# Designing a minibinder against a HicB family antitoxin

The target is a type II toxin-antitoxin system HicB family antitoxin from *Aerococcus sanguinicola*.

Target sequence: MKKLIYPCLIREEDNVYYAEFPDFESCFTDGETFDEAVANAKDLLEGILVVYAKQGKDFPVASRVHGSEEARMVLLEGNLD

Starting binder sequence: MRFKIFVIYKGKVEEFDDLSIDEVLETIKEKLKEYGLSLDNAYIQVSVEGRGVVSANWKNIYEFLKNSKDGDSIIIILNKRHNSIFLKQ

Predicted starting complex, target first:
Amino acid sequence: MKKLIYPCLIREEDNVYYAEFPDFESCFTDGETFDEAVANAKDLLEGILVVYAKQGKDFPVASRVHGSEEARMVLLEGNLD
Amino acid sequence: MRFKIFVIYKGKVEEFDDLSIDEVLETIKEKLKEYGLSLDNAYIQVSVEGRGVVSANWKNIYEFLKNSKDGDSIIIILNKRHNSIFLKQ
Repeated sequence: MKKLIYPCLIREEDNVYYAEFPDFESCFTDGETFDEAVANAKDLLEGILVVYAKQGKDFPVASRVHGSEEARMVLLEGNLD
Repeated sequence: MRFKIFVIYKGKVEEFDDLSIDEVLETIKEKLKEYGLSLDNAYIQVSVEGRGVVSANWKNIYEFLKNSKDGDSIIIILNKRHNSIFLKQ
């Protein structure tokens, strides 16, 4: 089992929390609360990692990303079976 | 034109091979319905080889696929939209 940890940037706009992964192209989701956005993002991360594994692609190297006043950074771990 | 696609919803991944554009669109429609969704309450991310589109409009998705290459592998992420505000692309 490999630990795959990626930064996730979460911002709020009009009472919706958007979670985005800078290391993956067009890879984001949302939630009605911060915690929901985090949970949805973790699910999405694990799904996209399964796709990379199925394609035989190397997993991206995680970016060094810092949070800001507009976007909080959360480190999320995805696990493959 | 023929595609391989991966459909992702809430961490669940499904793989479909050798689909025409029309078959890709029909597959997305079927998966949305299976999950209780439609483009009235969902949005779709479609990506291939470093480019993508986010849309709740079948025409935009069709045009994206039409401008792709034969044999491309397509990643499709289905998201439930939490309010009436659309993401702008």

Every structure and every effect on binding described here is a computed prediction, not a measurement.

## 1. K10N + Y43K

Binder Y43 lies against target F28 and hydrogen-bonds to D30, while binder K10 grazes target N40 and D43. The mutant is a far poorer predicted binder than the start. Its pose shifts: N10 has no lasting partner, and K43 reaches target N40 and D43 instead. The tyrosine may help hold the original orientation.

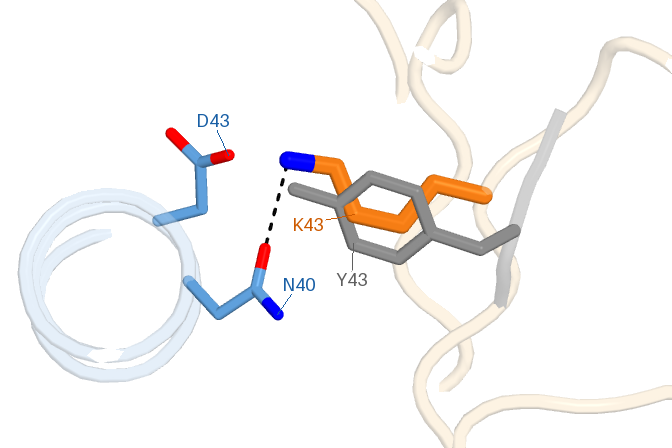
Y43K near target N40 and D43, with the old binder overlaid on the new pose (old side chain gray, new orange, target residues blue). Only one of the repeated predictions is pictured each time, with dashes for its possible hydrogen bonds; the text goes by what most predictions agree on, which may be fewer bonds.

## 2. R51Y + N83L + L87W

Binder N83 rests on target V16; R51 and L87 only brush target E25 and Y18, respectively. Predicted affinity is essentially unchanged, so the starting design stays. L83 contacts target E13 and V16 and bonds through its backbone to D30, but binder N79 no longer packs against target T29. The new aromatic rings remain peripheral.

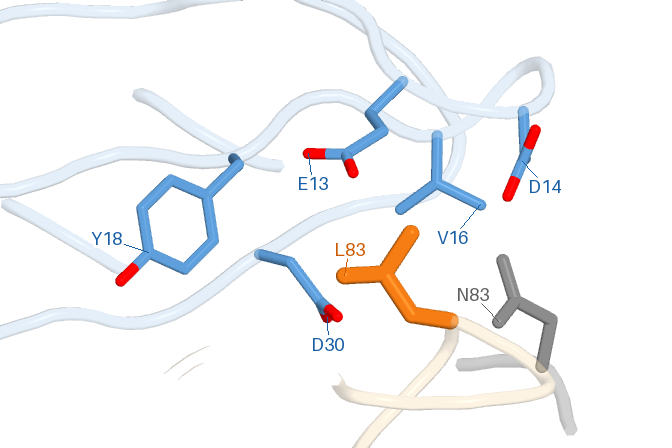
N83L with target E13, D14, V16, Y18 and D30, the old binder overlaid on the new pose.

## 3. K29R + N79Q + N83G

Binder N79, on strand 5, hydrogen-bonds to target T29, and N83 touches target V16. Binder K29 sits in a helix without a stable target contact. This mutant is a better predicted binder and becomes the best design so far.

Q79 keeps the T29 bond and also reaches the backbone of target F28, plausibly thanks to its extra methylene. G83 makes a backbone hydrogen bond to target D30, while R29 stays out of the interface. Either of the new bonds could contribute.

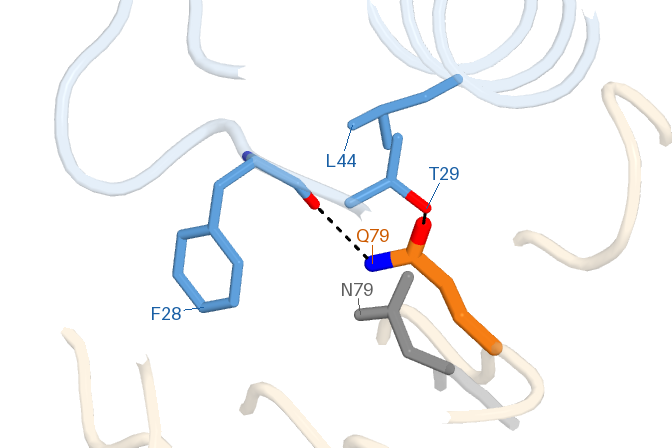
N79Q with target F28, T29 and L44.

## 4. V54T + I85K + K88N

Binder V54 leans on target F28, I85 lies against target R11, E13 and Y18, and K88 has no regular partner. Predicted affinity is higher, and all three substitutions carry forward.

T54 preserves the F28 contact, and N88 remains unengaged. K85 lays its hydrocarbon stem along target Y18 and forms a salt bridge with E13. That pairing may outweigh repulsion from nearby target R11, though its effect is not isolated.

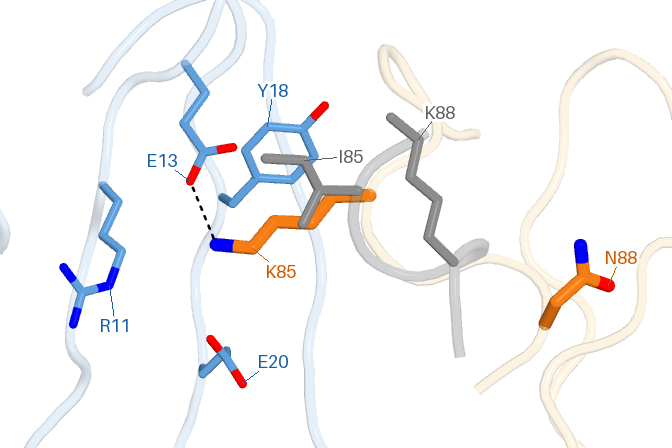
I85K and K88N with target R11, E13, Y18 and E20.

## 5. V13I + G50A + K85T

Binder V13 sits against target helix residues G47, V50 and V51, G50 skims target E25, and K85 pairs with target E13. The result is a much poorer predicted binder, and mutant 4 remains the best design so far. I13 and A50 keep the same neighbours. T85 hydrogen-bonds to target E13 and Y18, perhaps a weak replacement for a charge pair.

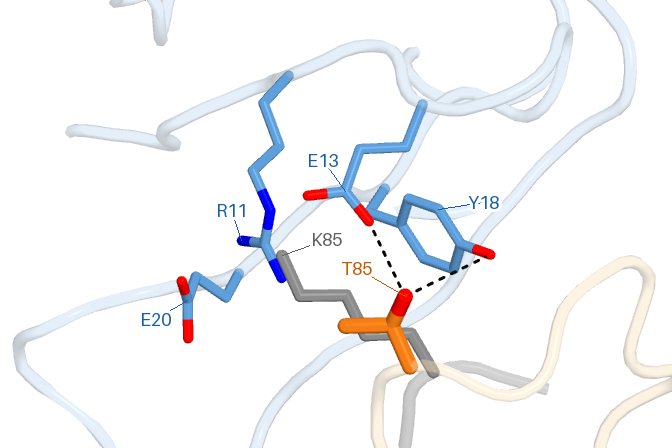
K85T with target R11, E13, Y18 and E20.

## 6. I77V + Q79L + K85E

Binder I77 contacts target L44 and I48, Q79 bonds to target F28 and T29, and K85 bridges to target E13. Predicted affinity is far lower, so the set is dropped. The shorter V77 misses I48, and L79 cannot hydrogen-bond through its side chain. E85 pairs with target R11 but faces the like charge of E13. Any of these changes could be costly.

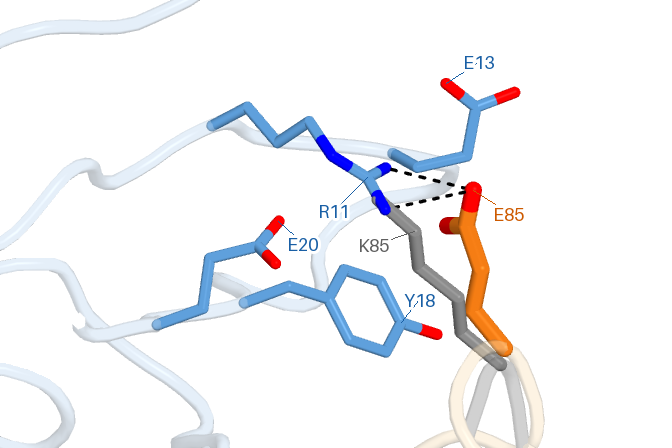
K85E with target R11, E13, Y18 and E20.

## 7. E49D + R81Q + G83T

Binder G83 bonds through its backbone to target D30, which R81 only grazes; E49 has no consistent contact. This is a much poorer predicted binder and is not kept. D49 and Q81 make only glancing contacts. T83 loses the D30 bond, and binder S84 loses its backbone bond to target Y18, suggesting that the β-branched threonine reshapes the loop.

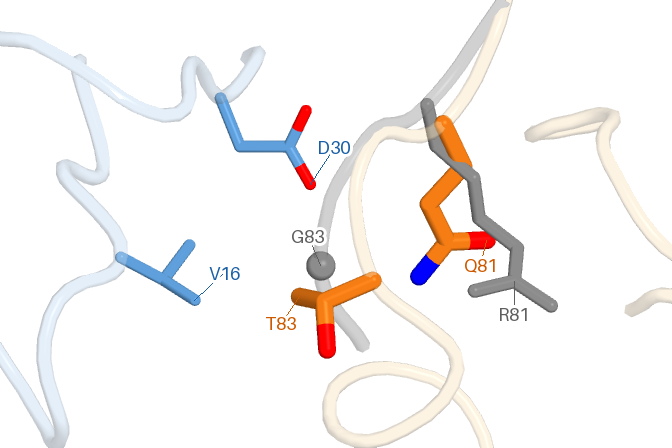
G83T and R81Q near target V16 and D30, the old binder overlaid on the new pose.

## 8. Y43L + E49I + F86V

Binder Y43 hydrogen-bonds to target D30, F86 covers target Y18, E20 and F28, and E49 is unengaged. Predicted affinity comes out lower, leaving mutant 4 in place. I49 finds target Y52 and K57, but L43 exchanges the D30 bond for contact with F28, and V86 loses its hold on the target. The added hydrophobic contacts apparently cannot replace what the two rings supply.

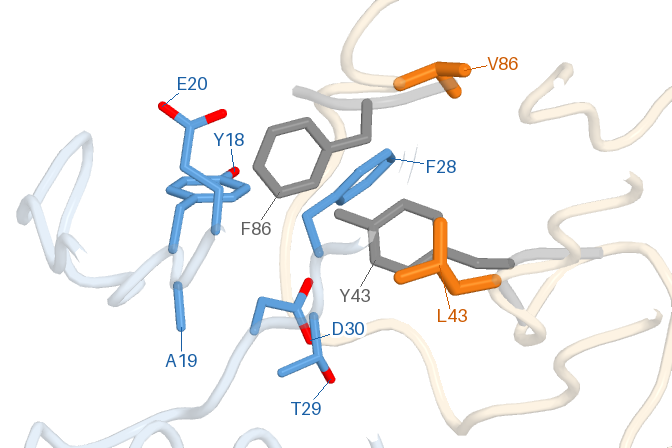
F86V and Y43L with target Y18, A19, E20, F28, T29 and D30.

## 9. I8N + I77L

Both binder isoleucines face the target helix: I8 touches G47, I48 and V51, and I77 touches L44 and I48. The mutant is a far poorer predicted binder and is discarded. N8 retains only target G47, and L77 only L44. A polar amide probably suits this nonpolar patch badly, and even leucine, an isomer of isoleucine, fails to reach I48.

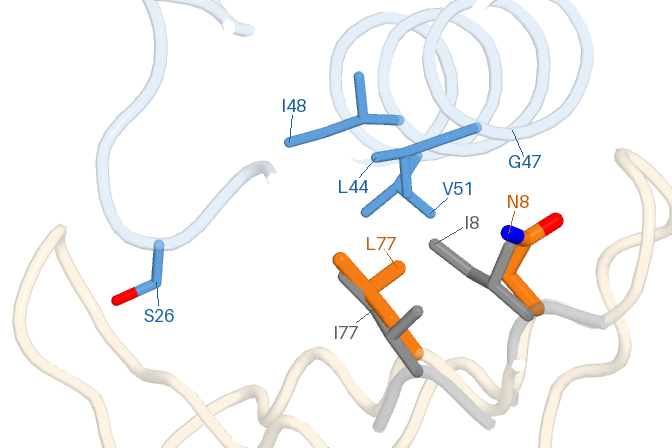
I8N and I77L with target S26, L44, G47, I48 and V51.

## 10. G11R + E15Y + G83L

Binder G11 just reaches target D43 and G47, E15 forms a salt bridge with target K54, and G83 bonds to target D30. Predicted affinity is much lower, and nothing carries forward.

The new arginine pairs with target D43, but Y15 loses K54, and the backbone bonds of binder positions 83 and 84 disappear. L83 is tolerated in mutant 2, so its effect may depend on its neighbours or on whether it replaces asparagine or glycine.

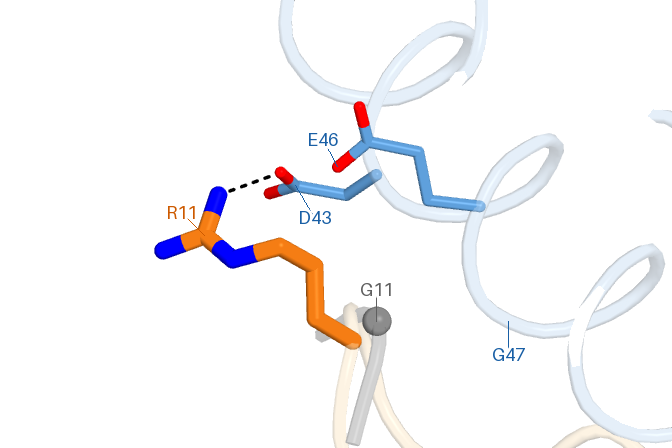
G11R with target D43, E46 and G47.

## 11. R81M + G83A + F86L

In the binder loop, R81 brushes target D30, G83 bonds to it, and F86 spans target Y18, E20 and F28. Again the mutant is a far poorer predicted binder and is set aside. M81 stays marginal, and A83 keeps the D30 bond while touching target V16 and Y18. However, L86 misses E20 and binder S84 loses its Y18 bond, so the loop may sit less snugly.

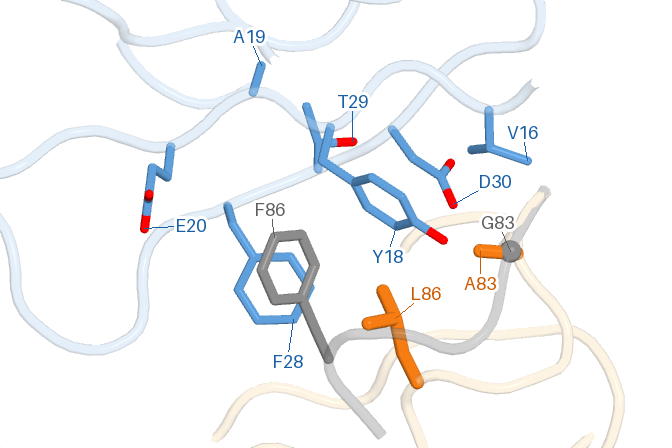
F86L and G83A with target V16, Y18, A19, E20, F28, T29 and D30.

## 12. F6L + S84A + F86L

Binder F6 rests on target V51, K54 and Q55, S84 makes a backbone bond to target Y18, and F86 lies over Y18, E20 and F28. Predicted affinity is far lower than for mutant 4, which stays. L6 gives up K54, A84 loses the Y18 bond, and L86 has no stable contact. Leucine probably covers these surfaces less well than a flat ring.

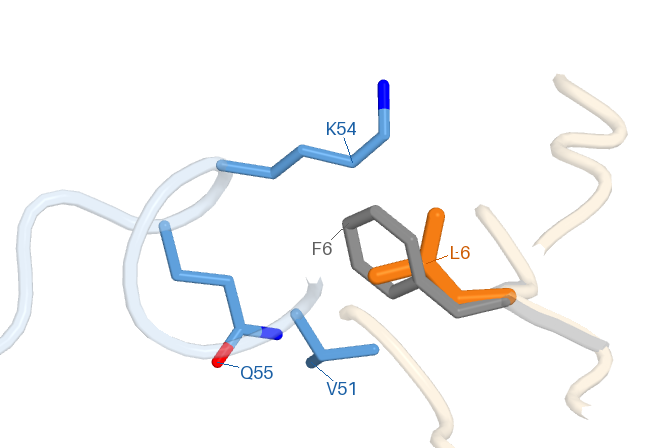
F6L with target V51, K54 and Q55.

## 13. G11N + G52S

Binder G11 lightly touches target D43 and G47, while G52, on strand 4, has no persistent contact. The pair gives a better predicted binder, now the best design so far.

N11 lies against target D43 and hydrogen-bonds to E46, and neighbouring binder K10 settles onto D43. S52 hydrogen-bonds to target S26. These small polar side chains seem to add contacts without displacing existing ones.

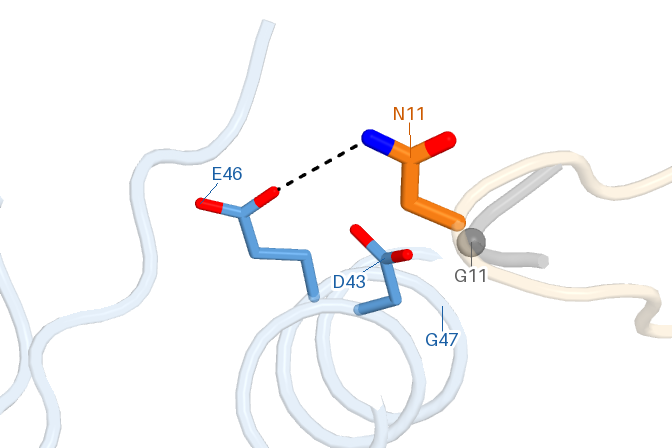
G11N with target D43, E46 and G47.

## 14. Q79N + K85Y + F86Y

Binder Q79 bonds to target F28 and T29, K85 pairs with target E13, and F86 contacts target Y18, E20 and F28. Predicted affinity is lower, so mutant 13 is retained. N79 keeps the T29 bond but falls short of the F28 backbone, consistent with a need for glutamine's length. Y85 touches only Y18, forfeiting the salt bridge, and Y86 loses E20.

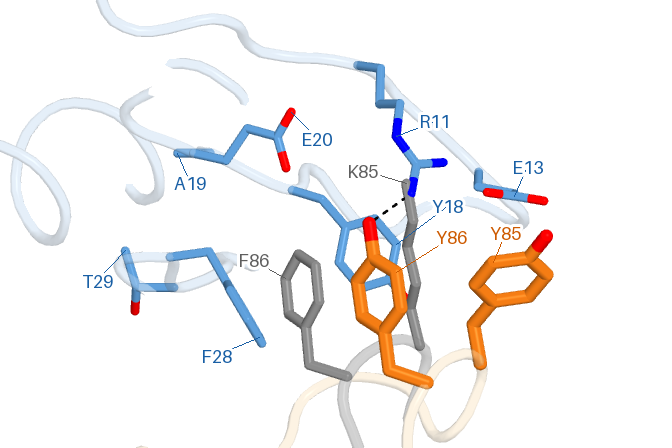
F86Y and K85Y with target R11, E13, Y18, A19, E20, F28 and T29.

## 15. I8F + N11R + F86I

Binder I8 fits against target G47, I48 and V51, N11 contacts target D43 and E46, and F86 covers target Y18, E20 and F28. The mutant is a much poorer predicted binder and goes no further.

The arginine forms salt bridges with D43 and E46, but F8 shifts toward target L44, away from I48 and V51, and I86 only grazes F28. Binder V13 also loses target G47 and V50, so the bulky ring at position 8 may disturb packing along the helix.

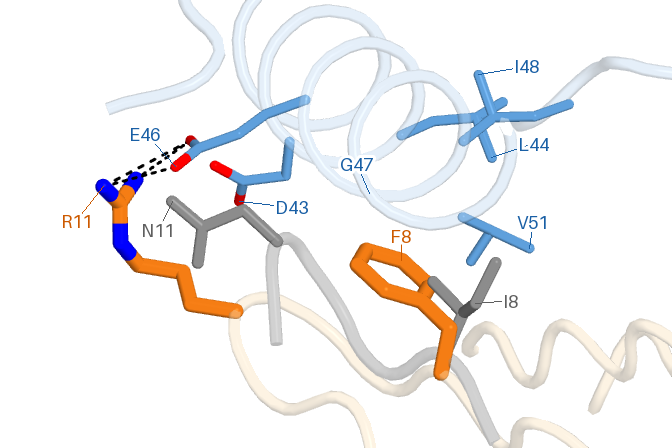
I8F and N11R with target D43, L44, E46, G47, I48 and V51.

## 16. N11G + Q45T + A56D

Binder N11 hydrogen-bonds to target E46, Q45 bonds to the target S26 backbone and touches F28, and A56 has no regular partner. Predicted affinity is about the same, and mutant 13 stays.

G11 and T45 keep only faint contacts, D56 gains none, and binder S73 picks up a hydrogen bond to target Q55. The contacts do not readily explain this tolerance. It suggests that S52 may matter more than N11 in mutant 13.

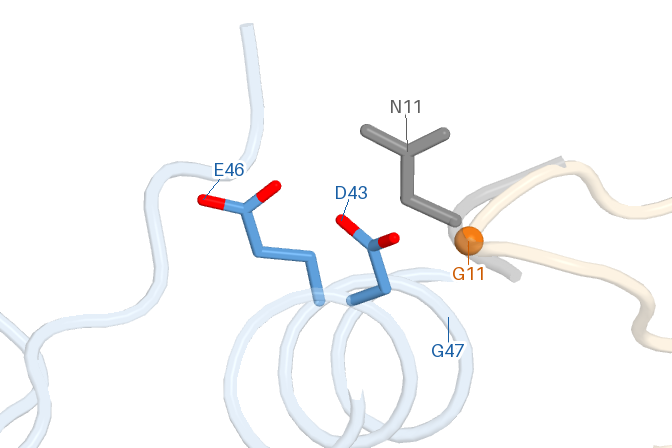
N11G with target D43, E46 and G47.

## 17. G83N + K85P

Binder G83 bonds to target D30, while K85 lies on target Y18 and pairs with E13. Predicted affinity is far lower, and the pair is rejected. Neither N83 nor P85 holds a stable target contact. Proline removes the charge and restricts the backbone, which may, together with the loss of glycine, pull this part of the loop away.

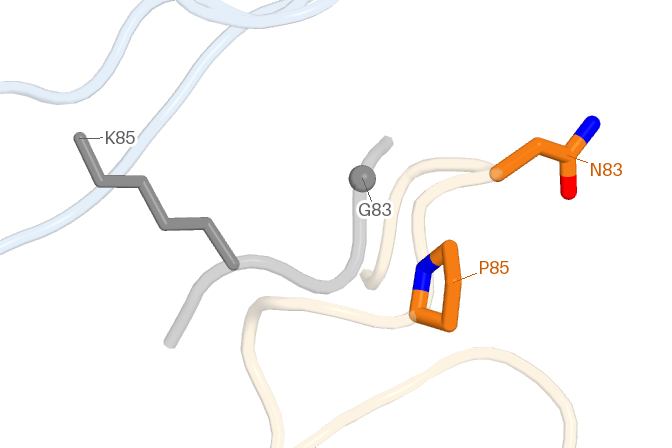
K85P and G83N, with the old binder overlaid on the new pose and no target residue close enough to draw.

## What the predictions favor

The best design overall is mutant 13, a far better predicted binder than the start, with a confidently modelled interface. It carries G11N + K29R + G52S + V54T + N79Q + N83G + I85K + K88N.

Final binder sequence: MRFKIFVIYKNKVEEFDDLSIDEVLETIREKLKEYGLSLDNAYIQVSVEGRSVTSANWKNIYEFLKNSKDGDSIIIILQKRHGSKFLNQ

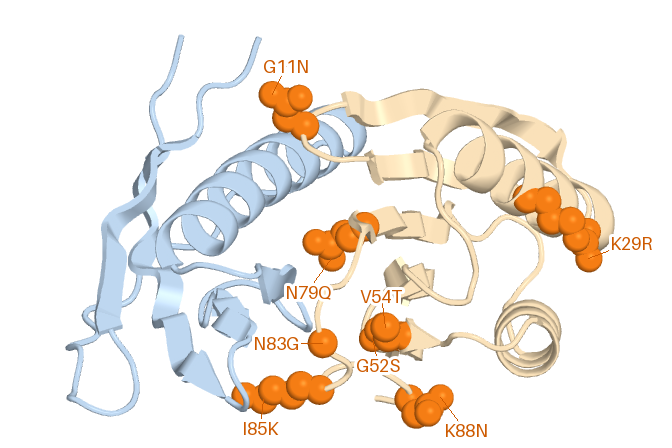
The final complex, with the target pale blue, the binder pale orange and side chains that differ from the start as orange spheres.

Because substitutions are tested in groups, each positional preference is an inference.

Against the target helix, from L44 to Q55, the predictions favor closely fitted hydrophobic side chains: binder F6, I8, V13, I75 and I77. Binder E15 adds a salt bridge to target K54 at the edge. Mutants that change size, shape or polarity here are poorer predicted binders.

Along target S26 to D30, they favor hydrogen-bonding groups with suitable reach: binder Y43 and H82 for D30, Q79 for T29 and the F28 backbone, and S52 for S26. Binder N11 and Q45 appear more negotiable.

In the binder's C-terminal loop, they favor glycine at 83, backbone bonds from positions 83 and 84 to target D30 and Y18, lysine at 85 for target E13, and phenylalanine at 86 over target Y18, E20 and F28. Avoid adding a side chain at 83, removing the positive charge at 85, shrinking the ring at 86, or accepting a new peripheral salt bridge at the cost of established contacts.